The target was a GIY-YIG domain-containing protein from Bacillaceae.

Target sequence: MINKIEALLKEKGYAFDPESWNSINMPYTKTANNPASLDFIQNQLGTTAGIYLFKSANDEILYIGKGAPLFKRIKSHYNKLSIENTRSKRIQYFQSMEQKHPTIFWIEINDQADRELVEHMLAYTLKPLYKKHLFI

Starting minibinder sequence: DEDDEVILELLAVLIRKLDKAAEIYEESGDNKMTPSQKKIVKRIIKWFKDLAELAGVDKELLKEIEKAAKDPDSDLSKAIKTLKKIHDKLVQ

Modelled complex:
């Protein structure tokens, strides 16, 4: 059964489909948190704004986020892998994603209002493990 | 159903964004939106129309939303009141 919100996302070209979204060609690992790897990622993203998500090797949607620019948010995720002895459950979750060998997908959305609404609608339709909404 | 509840929540979010835009606009003391502000307001109203259509709003109300989007500069407060009315009907 096609959900009304998913149908609207498809009509506007925002529905998640690995073939239609860009992916980051860099493993999400602690060792990739280094200047050369981060520069490689920055060259892929440039200054674009949009939505990103982490999808595990087992097709789980682990996390959905937004960024303007996307690189700032993606770099922050890599940096969290190097934080030692954190008590933050949020940081612990982002560190735990490494073990699931995720791919980071992204799509450009330049308008701020669109980014906020699309992030919310994708969270509803994809039900990421981290940011569940009350209306699942 | 769950889709309808989420759509109603999203409509409320859009109304709050318009209220915030109107507050900022009034604080400037100009009562006239810049082209950039006007573009943002029109985009929010367009999203409202698309979501309201999914919620089953009839053609007459959709035309009222489109009318509000064409020239929000002249009466943003009236446009917001119109959208709030539509949202209230949907919540009932």
């Amino acid at each position: 059964m096609i959900n009304k919100i998913e149908a609207l996302l498809k009509e506007k070209g925002y529905a998640f489909d690995p073939e239609s979204w860009n992916s980051i060609n860099m493993p999400y690992t602690k060792t990739a948190n280094n200047p050369a790897s981060l520069d490689f990622i920055q060259n892929q993203l440039g200054t674009t704004a949009g939505i990103y998500l982490f999808k595990s090797a087992n097709d789980e949607i682990l996390y959905i986020g937004k960024g303007a620019p996307l690189f700032k948010r993606i770099k922050s995720h890599y940096n969290k892998l190097s934080i030692e002895n954190t008590r933050s459950k949020r940081i612990q979750y982002f560190q735990s994603m490494e073990q699931k060998h995720p791919t980071i997908f992204w799509i450009e959305i330049n308008d701020q209002a669109d980014r906020e609404l699309v992030e919310h609608m994708l969270a509803y339709t994809l039900k990421p493990l981290y940011k569940k909404h009350l209306f699942i | 159903d769950e889709d309808d509840e989420v759509i109603l929540e999203l409509l409320a979010v859009l109304i709050r964004k318009l209220d915030k835009a109107a507050e900022i606009y009034e604080e400037s003391g100009d009562n006239k939106m810049t082209p950039s502000q006007k573009k943002i307001v029109k985009r929010i109203i367009k999203w409202f129309k698309d979501l309201a259509e999914l919620a089953g709003v009839d053609k007459e109300l959709l035309k009222e939303i489109e009318k509000a989007a064409k020239d929000p500069d002249s009466d943003l407060s009236k446009a917001i009141k119109t959208l709030k009315k539509i949202h209230d009907k949907l919540v009932q």

All structures and changes in binding described here were predicted by computation, and none was checked by experiment.

## Step 1: Arg43 to Tyr

Swapping binder arginine 43 to tyrosine was strongly disfavored by the calculation. The arginine, in helix 2, had formed salt bridges with target Asp111 and Asp114. The variant could not be placed reliably on the target, so its contacts offered no explanation. The starting design remained the template, the best design so far.

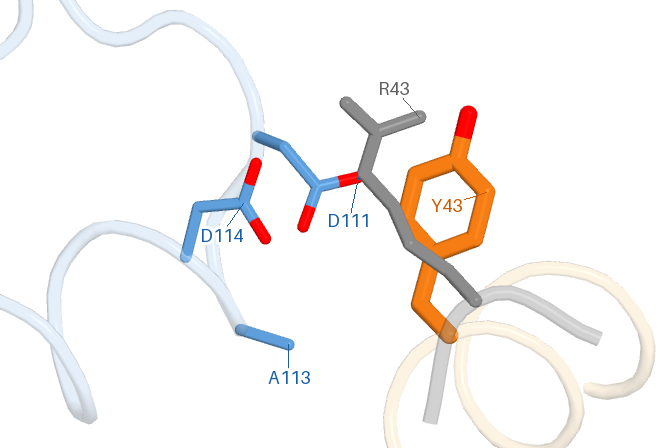
Arginine 43 (gray) to tyrosine (orange), with target Asp111, Ala113 and Asp114 in blue. Each close-up shows one of several predicted models, with close polar atoms joined by dashes; the discussion ignores those that don't recur across predictions.

## Step 2: Lys17 to Tyr

Changing lysine 17 to tyrosine, in binder helix 1, was predicted to weaken binding. The ring rested against target Glu116, where the lysine had made a salt bridge. Neutral packing was probably a poor substitute for that charge pair.

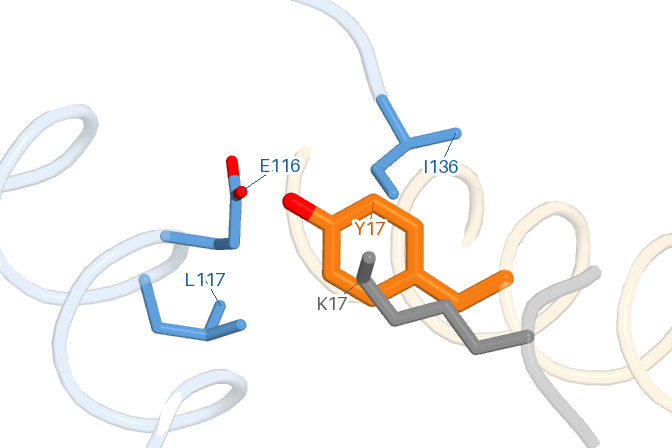
Lysine 17 to tyrosine, near target Glu116 and Leu117.

## Step 3: Glu2 to Trp

The swap of glutamate 2 to tryptophan came out behind in the prediction. At the start of binder helix 1, glutamate had only grazed target Tyr124, whereas the indole lay against it. Neighboring binder Asp3 shifted its contacts around target Ile2 and Asn3, but nothing clearly explained the loss.

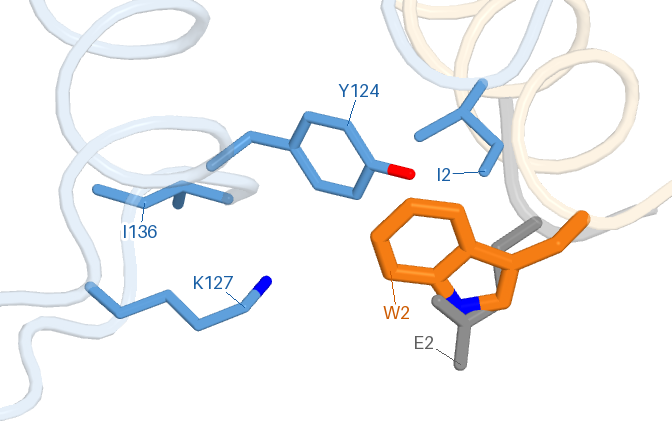
Glutamate 2 to tryptophan, near target Tyr124 and Lys127.

## Step 4: Asp3 to Tyr

Reduced affinity was expected on changing binder aspartate 3 to tyrosine. Aspartate had touched target Asn3 and hydrogen-bonded to the Lys4 backbone and to Tyr124. The ring instead leaned on target Met1 and Lys4, which apparently did not repay the lost polar contacts.

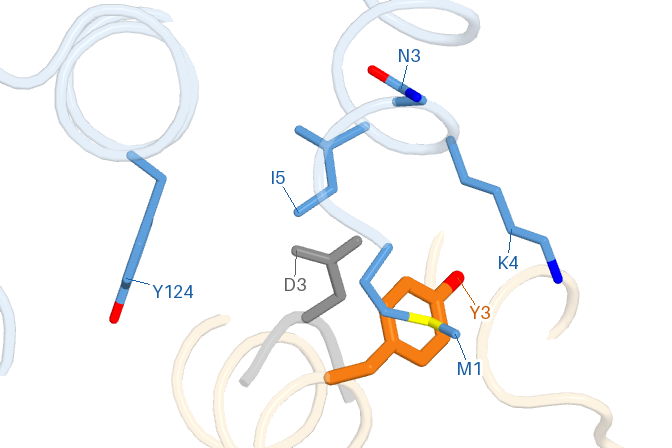
Aspartate 3 to tyrosine, with target Met1, Lys4 and Tyr124.

## Step 5: Val6 to Tyr

Swapping valine 6 to tyrosine, in binder helix 1, was predicted to strengthen binding greatly. Valine had touched target Ile5 and Tyr124. Tyrosine kept both, reached target His120 and Met121, and hydrogen-bonded to the backbone and side chain of His120. The backbone of binder Glu2 also gained a hydrogen bond to target Tyr124. A long ring with a polar tip seemed to suit this site, covering nonpolar surface while finding partners for its hydroxyl. This design became the template.

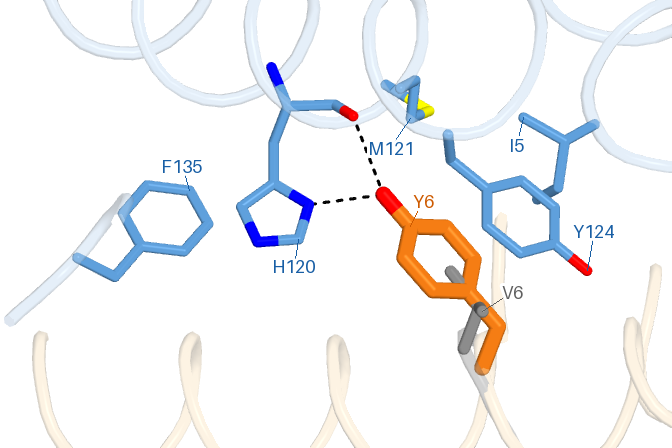
Valine 6 to tyrosine, among target Ile5, His120, Met121 and Tyr124.

## Step 6: Tyr6 to Trp

The calculation strongly disfavored changing binder tyrosine 6 to tryptophan. The indole touched the same target residues and added Phe135, but lost the hydrogen bonds to His120. Binder Glu2 also let go of target Tyr124 and Lys127. Extra aromatic surface apparently could not replace a well-placed hydroxyl.

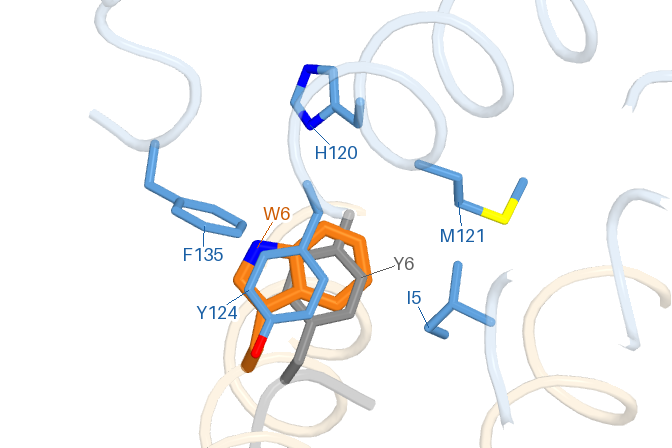
Tyrosine 6 to tryptophan, with target His120, Tyr124 and Phe135.

## Step 7: Arg43 to Gln

Changing binder arginine 43 to glutamine left predicted binding about the same. Glutamine stayed against target Asp111 and replaced the salt bridge to Asp114 with a hydrogen bond, suggesting that a positive charge was dispensable here. The template kept arginine.

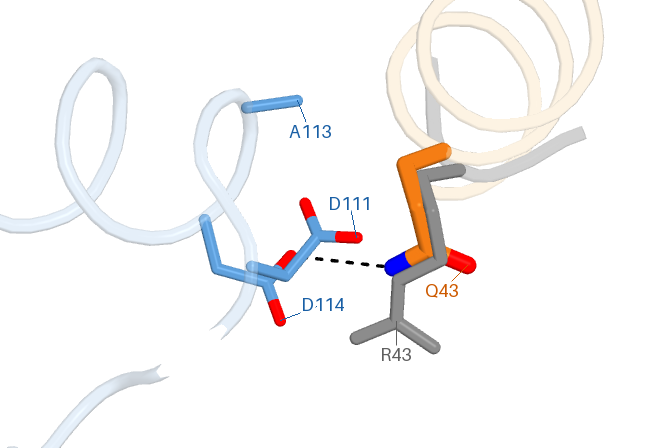
Arginine 43 to glutamine, beside target Asp111 and Asp114.

## Step 8: Asp3 to Glu

The swap of binder aspartate 3 to glutamate came out level in the prediction and was not kept. The longer acid retained the hydrogen bond to the target Lys4 backbone and traded those with Tyr124 for bonds to Asn3 and the Ile5 backbone. Binder Glu2 lost its hold on target Tyr124 and Lys127, so gains and losses may have canceled.

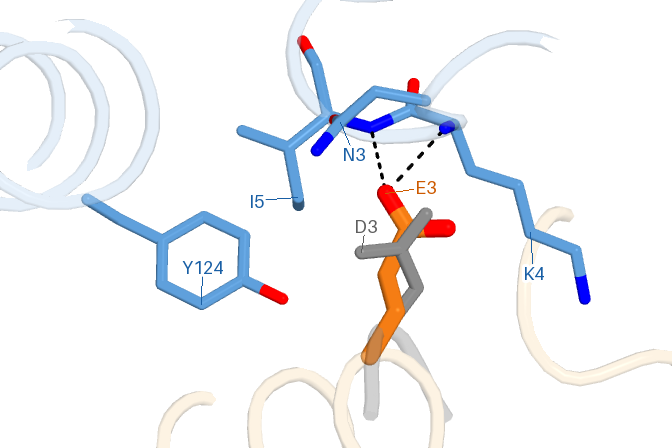
Aspartate 3 to glutamate, with target Asn3, Lys4, Ile5 and Tyr124.

## Step 9: Arg43 to Phe

Swapping binder arginine 43 to phenylalanine was expected to reduce affinity. The ring lay against target Asp111 and Asp114, and the salt bridge to Asp114 was gone. In this template, nothing seemed to compensate for leaving that carboxylate beside a nonpolar group.

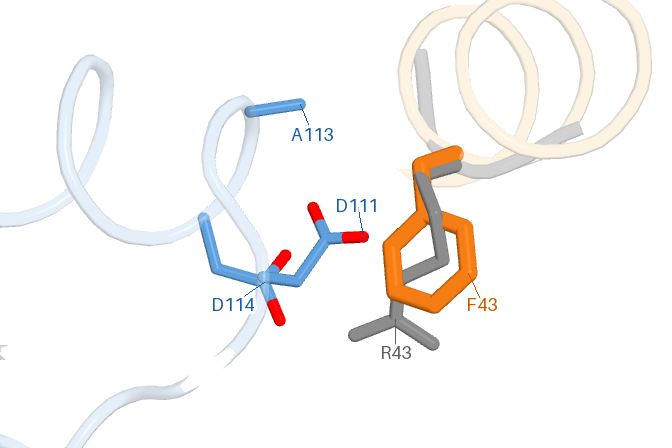
Arginine 43 to phenylalanine, beside target Asp111 and Asp114.

## Step 10: Tyr6 to Met

Much weaker binding was predicted on changing binder tyrosine 6 to methionine. The flexible chain still touched target His120 and Tyr124, but gave up Ile5, Met121 and the hydrogen bonds to His120. Binder Lys17 also lost contact with target Phe135. Both the shape and the hydroxyl of tyrosine probably mattered.

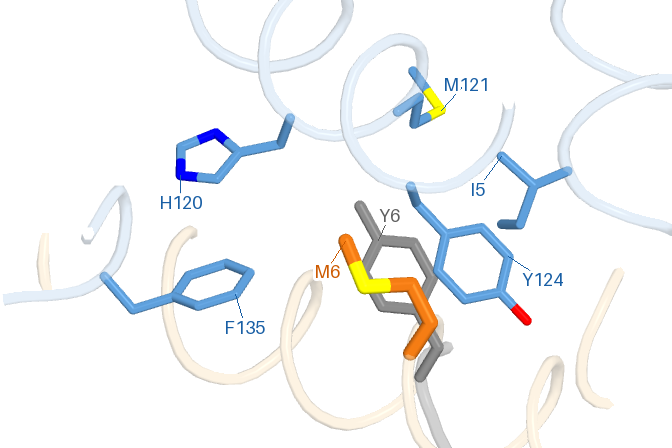
Tyrosine 6 to methionine, among target Ile5, His120, Met121 and Tyr124.

## Step 11: Asp3 to Phe

The change of binder aspartate 3 to phenylalanine came out far behind in the prediction. The ring met target Met1, Lys4 and Ile5 but made no hydrogen bonds, and binder Glu2 lost its target contacts. Like tyrosine here, phenylalanine abandoned target Asn3 and Tyr124, which likely loosened this end of helix 1.

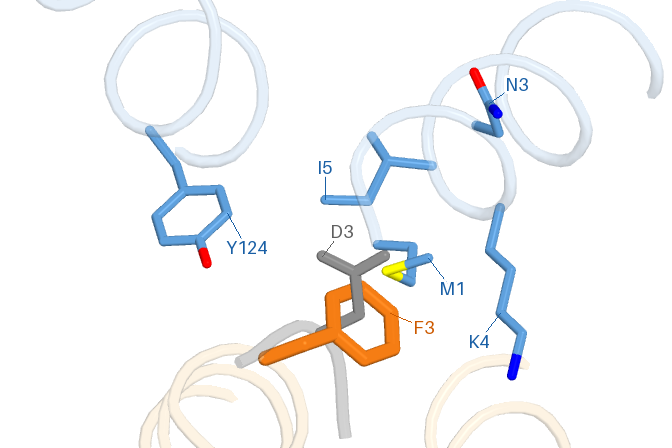
Aspartate 3 to phenylalanine, with target Met1, Lys4 and Ile5.

## Step 12: Ile40 to Tyr

Swapping isoleucine 40 to tyrosine, in binder helix 2, was favored by the calculation. Isoleucine had made no lasting contact, whereas tyrosine reached target Gln112, Ala113 and Glu116 and hydrogen-bonded to the glutamate. Binder Arg43 and Ile44 also settled against target Ala113. The gain plausibly came from widening the interface with a ring whose hydroxyl could pair with an acid. This design became the template, carrying Tyr6 and Tyr40.

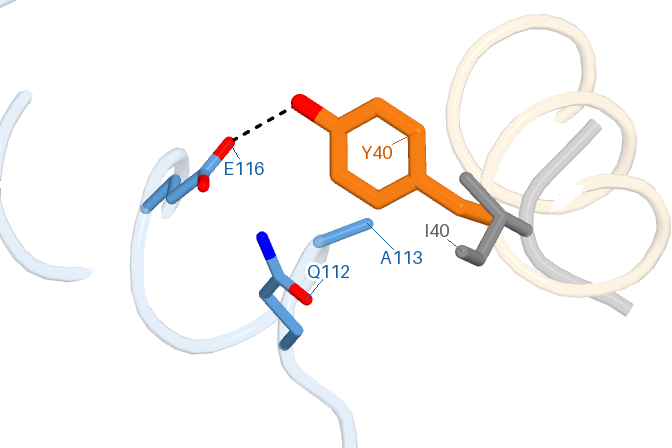
Isoleucine 40 to tyrosine, facing target Gln112, Ala113 and Glu116.

## Step 13: Asp3 to Glu

On the new template, changing binder aspartate 3 to glutamate again made little predicted difference and was not adopted. Glutamate hydrogen-bonded to the backbone of target Lys4 and Ile5, but no longer to Tyr124, and binder Glu2 again disengaged. Either acid seemed able to hold this stretch of backbone.

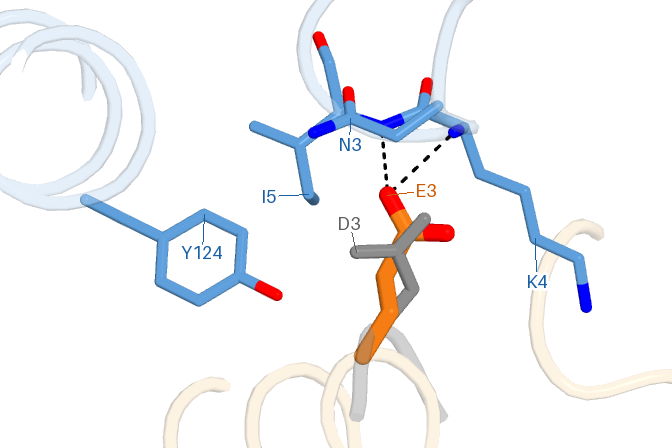
Aspartate 3 to glutamate, near target Lys4, Ile5 and Tyr124.

## Step 14: Glu2 to Val

Expected affinity held steady on swapping binder glutamate 2 to valine. Valine only brushed target Tyr124, losing the backbone hydrogen bond to it and the salt bridge to target Lys127. Those contacts at the helix tip apparently contributed little. The template was unchanged.

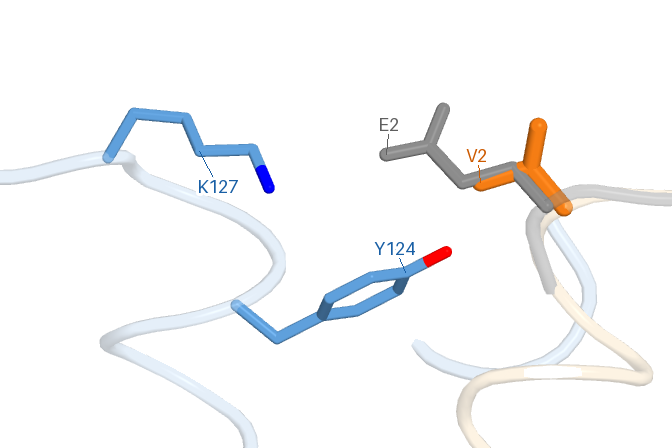
Glutamate 2 to valine, near target Tyr124 and Lys127.

## Step 15: Ser77 to Pro

The calculation was indifferent to changing serine 77 to proline, in binder helix 4. Neither residue made persistent contact with the target, and serine stayed.

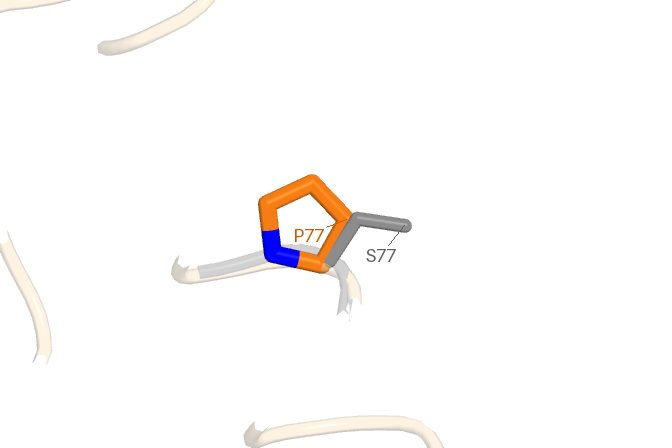
Serine 77 to proline, with no target residue close enough to show.

## Step 16: Asp3 to His

The swap of binder aspartate 3 to histidine came out about even in the prediction and was not kept. Histidine lost the bond to the target Lys4 backbone, but touched Asn3, Lys4 and Tyr124 and still hydrogen-bonded to Tyr124. Binder Glu2 disengaged, while binder Ile7 and Leu54 gained contacts with target Lys4. A ring thus seemed acceptable if it preserved some polar anchoring.

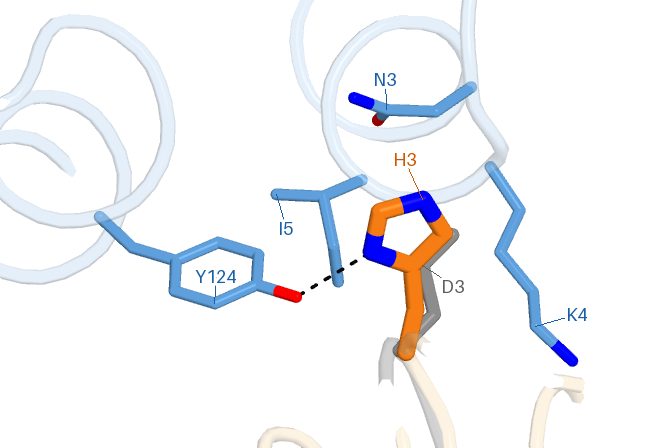
Aspartate 3 to histidine, with target Asn3, Lys4 and Tyr124.

## Step 17: Ser36 to Glu

Changing serine 36 to glutamate, in binder helix 2, had no clear effect on predicted binding. Neither side chain found a steady partner on the target, and the template kept serine.

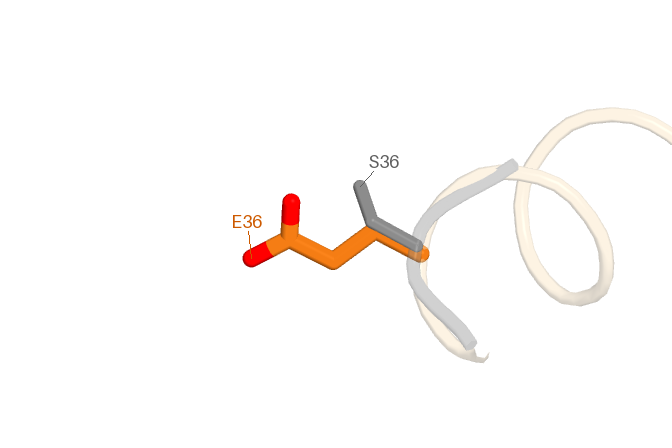
Serine 36 to glutamate, with no target residue near enough to draw.

## Step 18: Arg43 to Lys

Swapping binder arginine 43 to lysine was neither favored nor disfavored by the calculation. Lysine preserved the salt bridge to target Asp114 and the contact with Ala113, added Asp111, and avoided arginine's closeness to the like-charged target Lys12. The two bases appeared interchangeable, and arginine stayed.

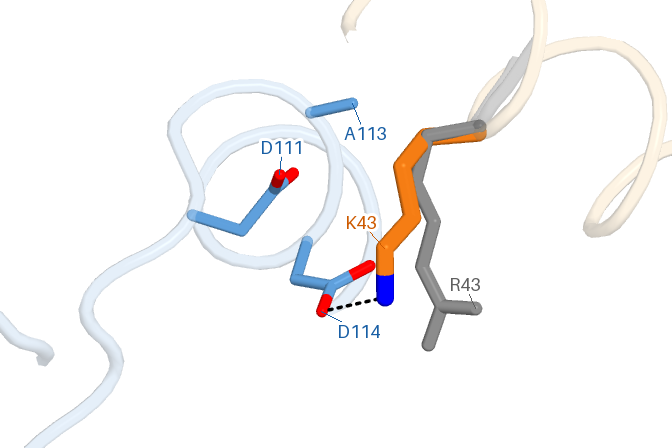
Arginine 43 to lysine, beside target Asp111, Ala113 and Asp114.

## Step 19: Arg43 to Phe

Changing binder arginine 43 to phenylalanine, now with Tyr40 present, left expected affinity about the same. As in step 9, the ring touched target Asp111 and Asp114 without a salt bridge. This time, however, binder Lys39 paired with target Asp111, and binder positions 43 and 46 no longer held positive charges near target Lys12. These changes may have offset the loss. The swap was not kept.

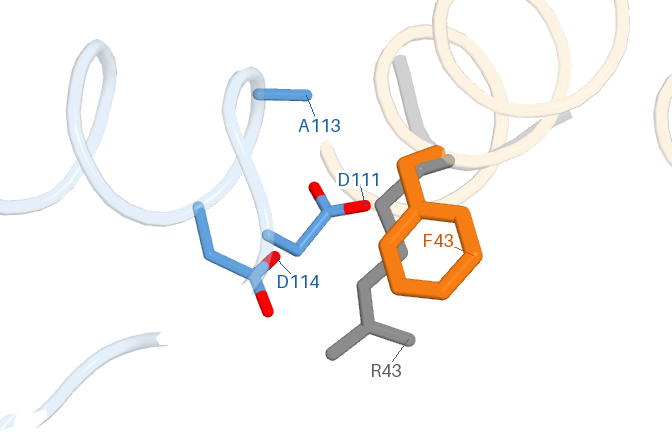
Arginine 43 to phenylalanine, with target Asp111, Ala113 and Asp114.

## The final design

The best design was the template from step 12, combining valine 6 to tyrosine with isoleucine 40 to tyrosine. It came out far ahead of the start in the prediction, with a confidently modeled interface.

Final sequence: DEDDEYILELLAVLIRKLDKAAEIYEESGDNKMTPSQKKYVKRIIKWFKDLAELAGVDKELLKEIEKAAKDPDSDLSKAIKTLKKIHDKLVQ

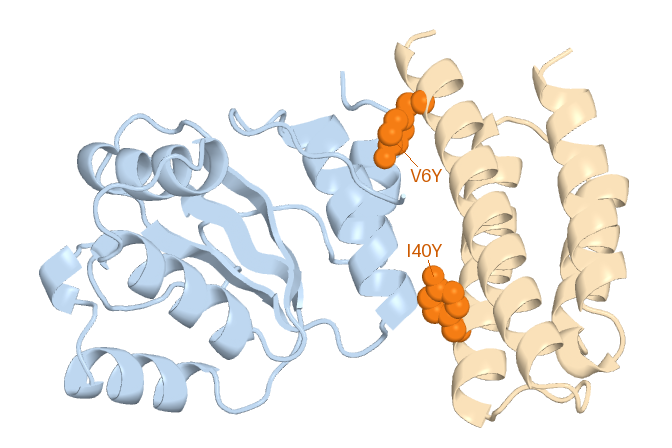
The final complex, with the target pale blue, the binder pale orange and the changed side chains as orange spheres.

The predictions favored a nonpolar core with polar partners around it. Binder Ile7, Leu10, Leu14, Trp47, Leu51 and Leu54 covered target Ile5, Leu8, Leu117, Val118 and Met121, although none was varied. Both gains came from tyrosines that combined packing with hydrogen bonding: binder position 6 with target His120, and position 40 with target Glu116.

At the edges, binder position 3 did best with a hydrogen-bonding aspartate, glutamate or histidine, and position 17 with lysine opposite target Glu116. Position 43 accepted arginine, lysine or glutamine opposite target Asp114, and tolerated phenylalanine only in the template carrying Tyr40. The calculations argued against valine, tryptophan or methionine at binder position 6, phenylalanine or tyrosine at 3, tryptophan at 2, and tyrosine at 17 or 43.